Substitutions in a nanobody against an Asanoa DUF835 protein

The target was a DUF835 domain-containing protein from Asanoa, or possibly one domain of it. The modelled site lay mostly on beta strands, with aromatic and aliphatic side chains bordered by acidic residues and loops.

Target sequence: MMSLLVHAYVRGPAGEMLFLDGPAGSDLAGPTTARTGIYGAPCVVALGARMLPMLATQDVYAETAAELDALDADCVLLLDNLGYVSASVGRDPDFLTQRLTNIADAINRARSAGGSVVIW

Starting nanobody: QVQLQESGGGLVQPGGSLRLSCAASGFTLSDYDMLWVRQAPEKGLEWVSTINGDGGSTWYKDSVKGRFTVSRDNAKNTLYLQMNSLKPEDAAQYYCAAFILEDGPTKGYRGQGTQVTVSS

The predicted pose of the binder on its target:
């Protein structure tokens, strides 16, 4: 069984991905169906999210400060509209909060290390 | 078609050893960084080790340094994780993973996993 995961990482001298540690459960971003059923859902696109909806068709990388900021803004946007998103995608708001917070926390770990985030 | 297949898991006593294998097909293993990750019950995926594609440089999570050794056999297109001095906290489903550059964005792959159980 596969889940959608979020990880913060840094690149080593040869460009290799070296994942940063996080708390237990901090890498969960939802079931694989969340790609189309949550992050790529019409309500999320309609709210103006830019990077999270890309999960419907691809993995998402945030490797520059601007990309980290854009991904973080998507997390804030969905959290600011949690009731609308929860009702539209049929998911418990506590579940959505936990998964979006995991993504936001990975962004913070990446910023602290000069690193990046992948959702995959 | 990219595929990863883990094997070699099993039941072992504390202090015991196991060698995990990850057979890769659909890509040349030595062209990419390869990762071992693990997941214990009710926990997220945890990075364990990375080996780079070119020089065999290796990185380990602090709690496994000195006990685990990642390696590969390029002729067999197979990744290995030698696990010594196993502890109860090492019990988990172990996965190998790779991020493969394709036309378009880099894509993450992982196998079905192999179970490691440590009990007296």
């Amino acid at each position: 069984m596969m889940s959608l995961l979020v990880h913060a990482y840094v690149r080593g001298p040869a460009g290799e991905m070296l994942f940063l540690d996080g708390p237990a459960g901090s890498d969960l971003a939802g079931p694989t169906t969340a790609r189309t059923g949550i992050y790529g859902a019409p309500c999320v696109v309609a709210l103006g999210a830019r990077m999270l909806p890309m999960l419907a068709t691809q993995d998402v990388y945030a490797e520059t400060a601007a990309e980290l900021d854009a991904l973080d803004a998507d997390c804030v946007l969905l959290l600011d509209n949690l009731g609308y998103v929860s009702a539209s995608v049929g998911r418990d708001p506590d579940f959505l909060t936990q998964r979006l917070t995991n993504i936001a926390d990975a962004i913070n770990r990446a910023r602290s290390a000069g690193g990046s985030v992948v959702i995959w | 078609q990219v595929q990863l297949q883990e094997s070699g898991g099993g039941l072992v006593q504390p202090g015991g050893s196991l060698r995990l294998s990850c057979a890769a097909s659909g890509f040349t293993l030595s062209d990419y960084d390869m990762l071992w990750v693990r997941q214990a019950p009710e926990k997220g995926l945890e990075w364990v080790s990375t080996i780079n594609g070119d020089g065999g440089s290796t990185w380990y999570k602090d709690s496994v340094k000195g006990r685990f050794t990642v390696s590969r056999d390029n002729a067999k297109n197979t990744l290995y994780l030698q696990m010594n001095s196993l502890k109860p906290e090492d019990a988990a489903q172990y996965y190998c993973a790779a991020f493969i550059l394709e036309d378009g964005p880099t894509k993450g792959y992982r196998g079905q996993g192999t179970q490691v159980t440590v009990s007296s």

Numbering runs sequentially along each chain and follows no antibody scheme. Nothing was measured at the bench: both the structures and the effects of substitutions were computed. Each mutant was made from the best design so far, the reference, and compared with it.

N52S changed a CDR2 asparagine that only grazed target E16. The substitution was predicted to be helpful and was kept. Serine settled against E16, while nanobody F99 lost its contact with target V118. The shorter side chain may have let CDR2 sit closer.

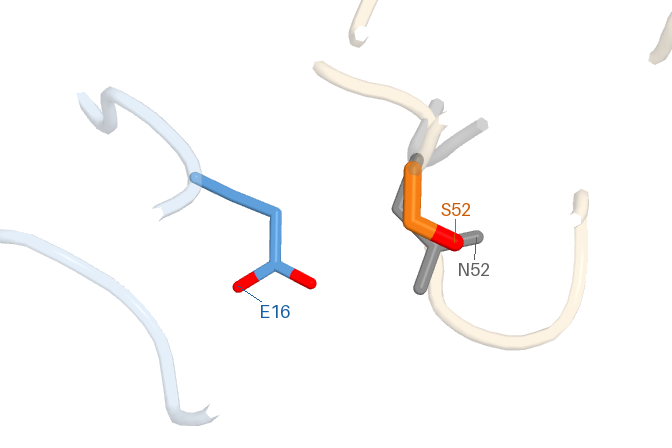
N52S beside target E16, with the old side chain gray, the new one orange and the target blue. These views use one predicted model apiece and draw its polar contacts as dashes; some don't hold up in repeat predictions, and the text doesn't count them.

P105R replaced a CDR3 proline resting on target Q58. Predicted binding was stronger, and this mutant became the reference. Arginine lay against the same glutamine, so the contacts offered no clear explanation, though a positive charge may have suited this acidic target.

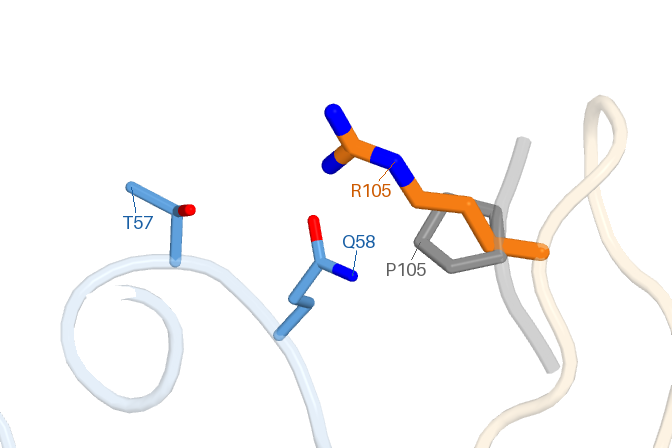
P105R with target T57 and Q58.

In CDR1, D33N neutralized an aspartate that sat against target E16 despite their shared negative charge. This was predicted to be very harmful, and the aspartate stayed. The mutant could not be placed reliably on the target, leaving the cause unclear. Removing the charge was evidently not enough to help.

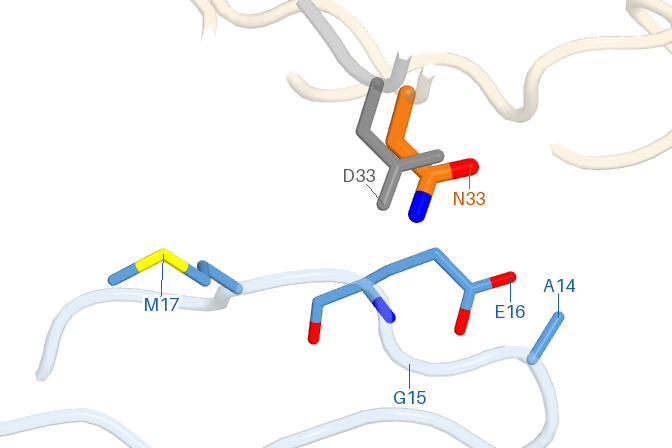
D33N near target A14, G15, E16 and M17.

L35V shortened a CDR1 leucine that touched the ring of target F19. Predicted binding was much weaker, so leucine was retained. No dependable complex emerged, but valine, which branches closer to the backbone, may have been unable to reach the ring.

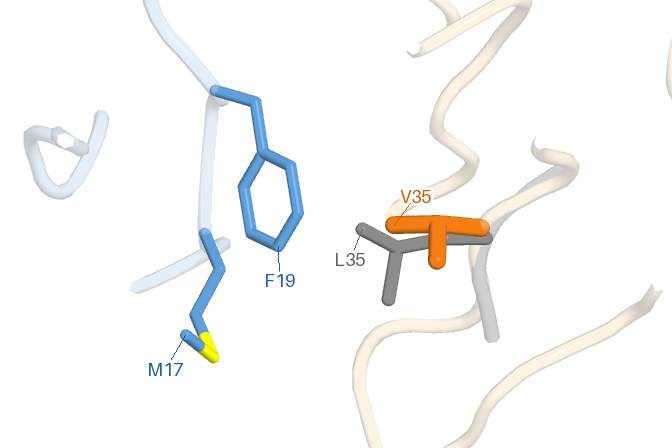
L35V with target M17 and F19.

T106R altered a CDR3 threonine that leaned on target Y61 and made a backbone hydrogen bond to it. The change was predicted to be helpful and joined N52S and P105R in the reference. Arginine preserved both interactions and added a salt bridge to target E63, which probably outweighed its closeness to the positive target R11.

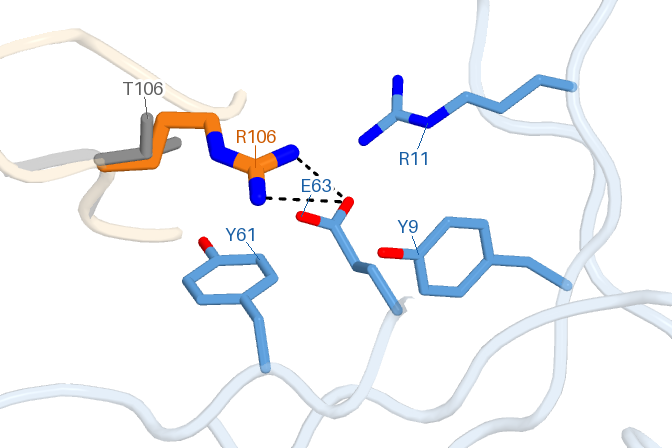
T106R among target Y9, R11, Y61 and E63.

F99Y added a hydroxyl to the CDR3 phenylalanine nestled among target M17, F19, Y61 and W120. The mutant had far weaker predicted binding and was dropped. Its placement was too uncertain to read contacts from. A hydroxyl in this hydrophobic cluster might have lacked either room or a hydrogen-bond partner.

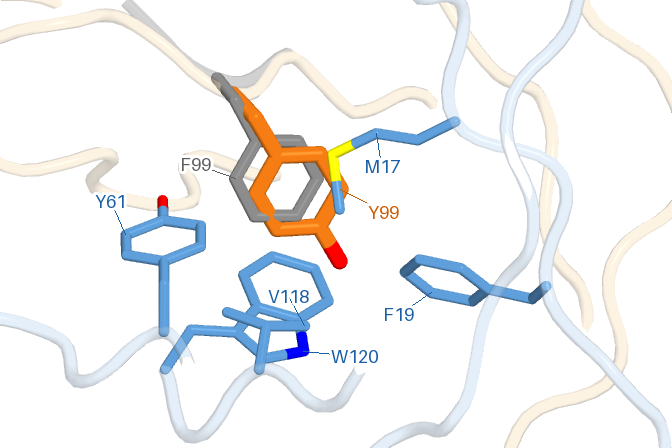
F99Y laid onto the reference pose, among target M17, F19, Y61, V118 and W120.

T50W put tryptophan in place of a CDR2 threonine that touched target L18 and hydrogen-bonded to the backbone of target M17. It was predicted to be strongly harmful and was not kept. Tryptophan gave up both interactions and lay on target E16, while nanobody D33 and L35 lost their contacts with target E16 and F19, respectively. The bulky ring probably pushed CDR1 away.

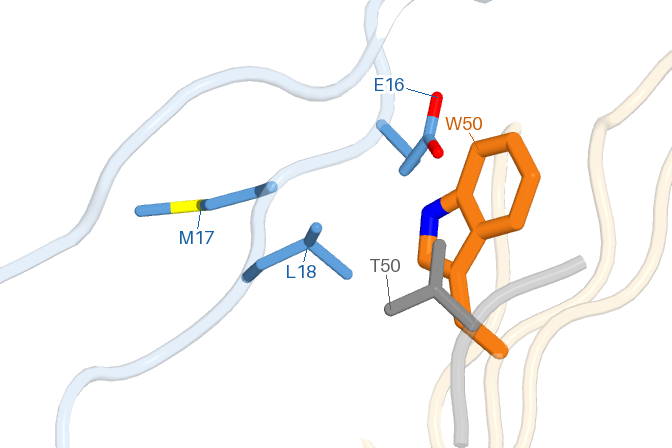
T50W with target E16, M17 and L18.

D33E lengthened the nanobody's acidic side chain next to target E16 by one methylene. Predicted binding was weaker, and the reference stood. Glutamate touched target E16 and M17 and hydrogen-bonded to the M17 backbone, but framework K43 lost contact with target A24. Accommodating the longer side chain may have shifted the nanobody at a cost that the local gains did not repay.

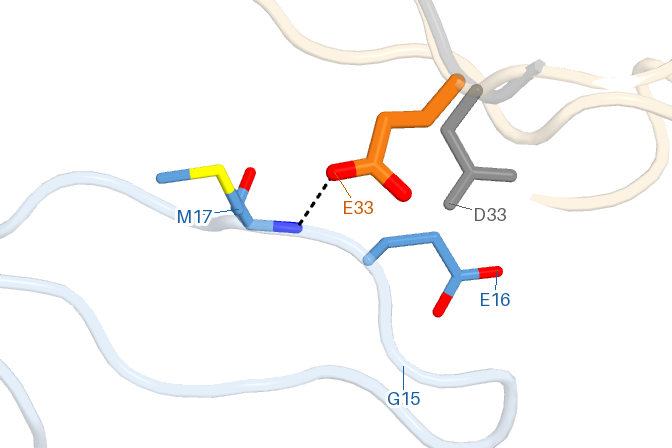
D33E beside target G15, E16 and M17.

T50V exchanged the hydroxyl for a methyl in the threonine that contacted target L18 and the M17 backbone. Predicted binding became much weaker, so threonine remained. Valine still touched L18 but could not make the hydrogen bond, and framework L45 also lost a backbone hydrogen bond to target H7. Since valine and threonine have nearly the same shape, the hydroxyl was probably what mattered.

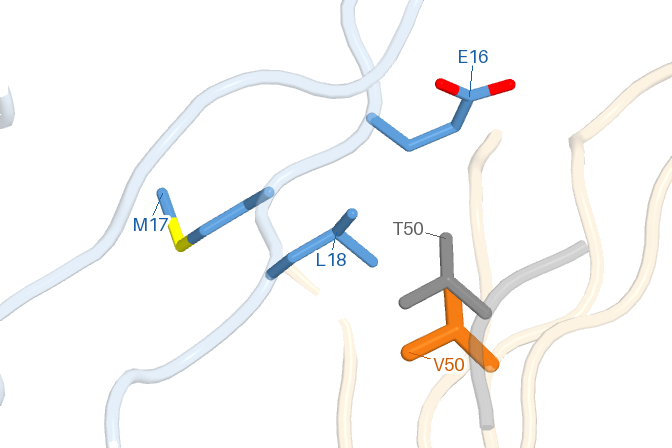
T50V with target E16, M17 and L18.

L35D introduced a carboxylate where the nanobody's leucine met target F19. The substitution was predicted to be very harmful and was discarded. There was no trustworthy arrangement to inspect, but a short, charged side chain would be expected to lose the hydrophobic contact and be costly to bury.

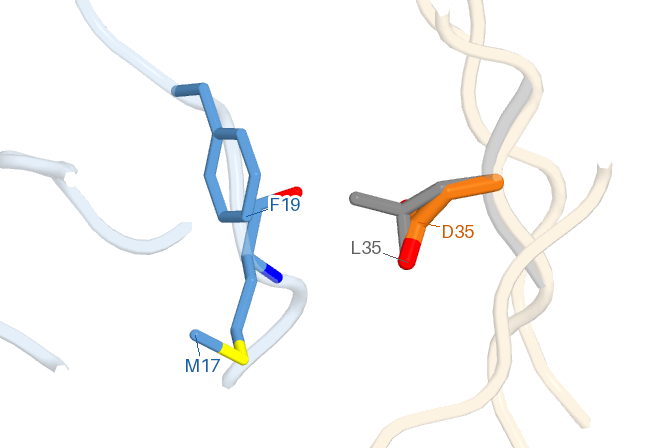
L35D superimposed on the reference pose, with target M17 and F19.

G108I gave a branched side chain to the CDR3 glycine whose backbone hydrogen-bonded to target D59. Predicted binding was far weaker, and glycine stayed. The mutant found no convincing position on the target. Isoleucine may have been too large for such a close backbone approach, or unsuited to the local backbone angles.

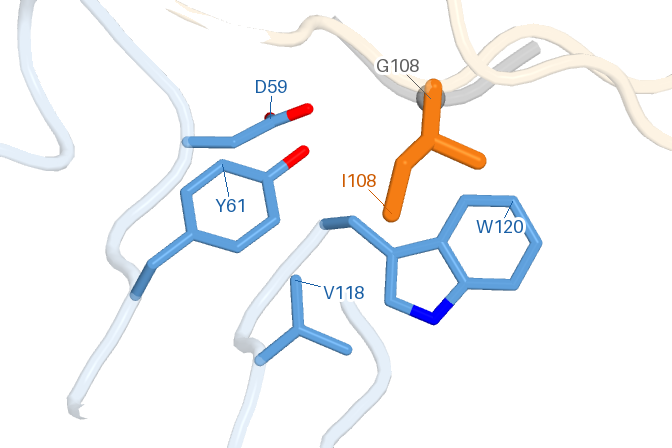
G108I laid onto the reference pose, near target D59, Y61, V118 and W120.

D33A trimmed the aspartate lying against target E16 to a methyl group. This was predicted to be helpful and was carried forward. Alanine kept the E16 contact without the charge repulsion. Because neutral asparagine had fared so badly, the benefit probably depended on the side chain being small and nonpolar as well as uncharged.

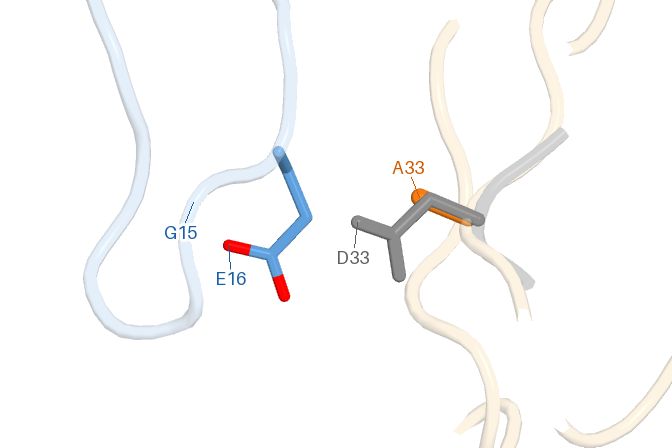
D33A with target G15 and E16.

L35Y substituted an aromatic ring for the leucine on target F19. With weaker predicted binding, the mutant was set aside. Tyrosine left F19 to touch target M17 and hydrogen-bond to its backbone, while nanobody W47 lost target L18 and nanobody F99 lost target Y61. The penalty was smaller than with valine or aspartate, suggesting that excess bulk was tolerated better than too little reach, though leucine fitted best.

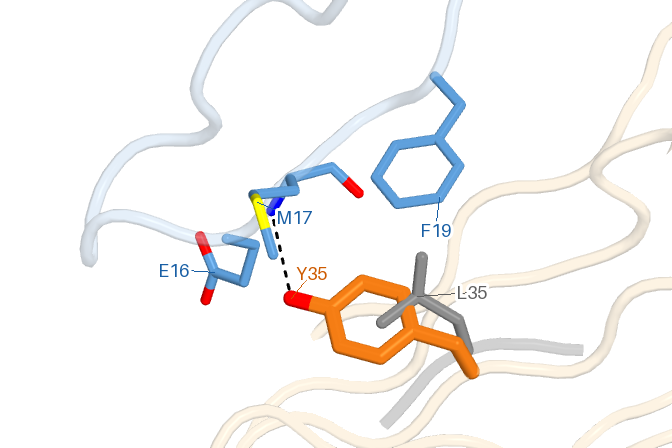
L35Y near target E16, M17 and F19.

R106W replaced the arginine that lay on target Y61 and paired with target E63. The change was predicted to be severely harmful, so arginine was retained. Tryptophan maintained the packing and backbone hydrogen bond with Y61, and nanobody R110 gained a hydrogen bond to the backbone of target W120. The salt bridge was gone, however, and its loss probably accounted for at least part of the decline.

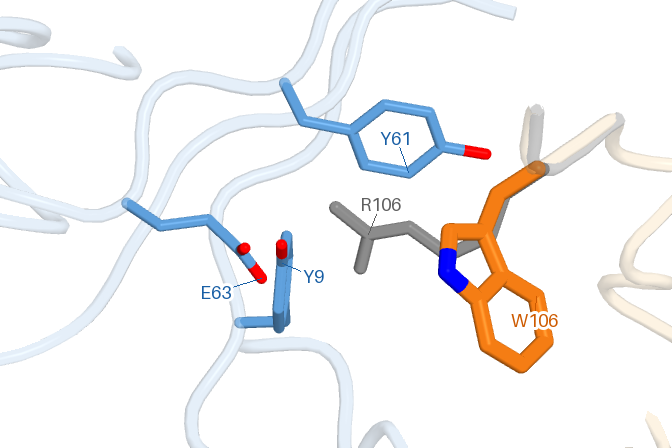
R106W with target Y9, Y61 and E63.

K107R swapped one basic residue for another at a CDR3 position that only brushed target D59 and Y61. It was predicted to be harmless but offered no clear gain, and lysine stayed. Arginine was just as peripheral, which likely explained the indifference.

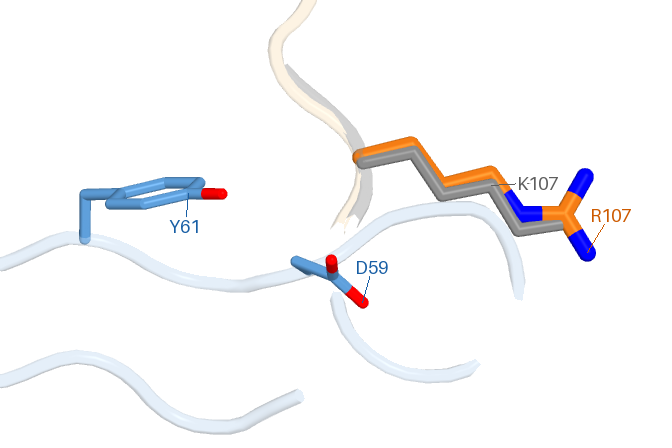
K107R beside target D59 and Y61.

G108A added a single methyl to the glycine hydrogen-bonded to target D59. Predicted binding was weaker, leaving the reference unchanged. Alanine kept the backbone bond, and both it and framework L45 gained contact with target W120. Taken with the larger penalty for isoleucine, this suggested that the added contact reflected crowding, or that the backbone needed glycine's flexibility.

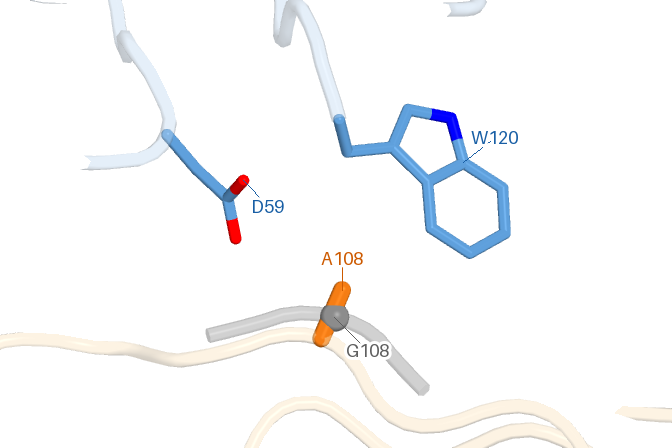
G108A with target D59 and W120.

The best design overall carried D33A, N52S, P105R and T106R. Its interface was modelled with confidence, and its predicted binding was much stronger than that of the starting nanobody.

Final nanobody: QVQLQESGGGLVQPGGSLRLSCAASGFTLSDYAMLWVRQAPEKGLEWVSTISGDGGSTWYKDSVKGRFTVSRDNAKNTLYLQMNSLKPEDAAQYYCAAFILEDGRRKGYRGQGTQVTVSS

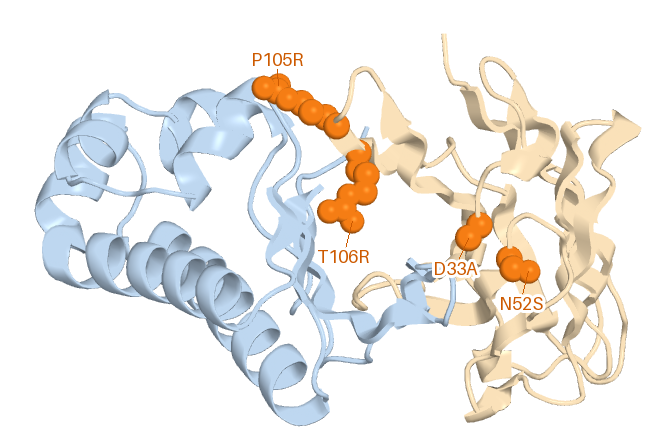
The whole final complex, with the target pale blue, the nanobody pale orange and the side chains that differ from the start as orange spheres.

The predictions favored a binder that fitted closely over the target's hydrophobic strand residues. Nanobody F99 sat among target M17, F19, Y61 and W120, and nanobody L35 covered F19. Framework V37, L45, W47, K61 and R110, along with W59 in CDR2 and A97 in CDR3, extended the interface, although none of these was varied. Around the hydrophobic center, the preferred nanobody residues were threonine at 50 for its hydrogen bond to the target M17 backbone, glycine at 108 against target D59, and small, neutral alanine and serine at 33 and 52 beside target E16. Arginine was favored at 106, opposite target E63, and at 105, where it hydrogen-bonded to target Q58 in the final model. Position 107 accepted lysine or arginine.

The same predictions argued against a hydroxyl on the ring at 99, a shorter, charged or aromatic residue at 35, an acid or amide at 33, added bulk or loss of the hydroxyl at 50, tryptophan in place of the salt-bridging arginine at 106, and even a methyl at 108. They also gave no reason to pursue an extra contact at the expense of the packing around it.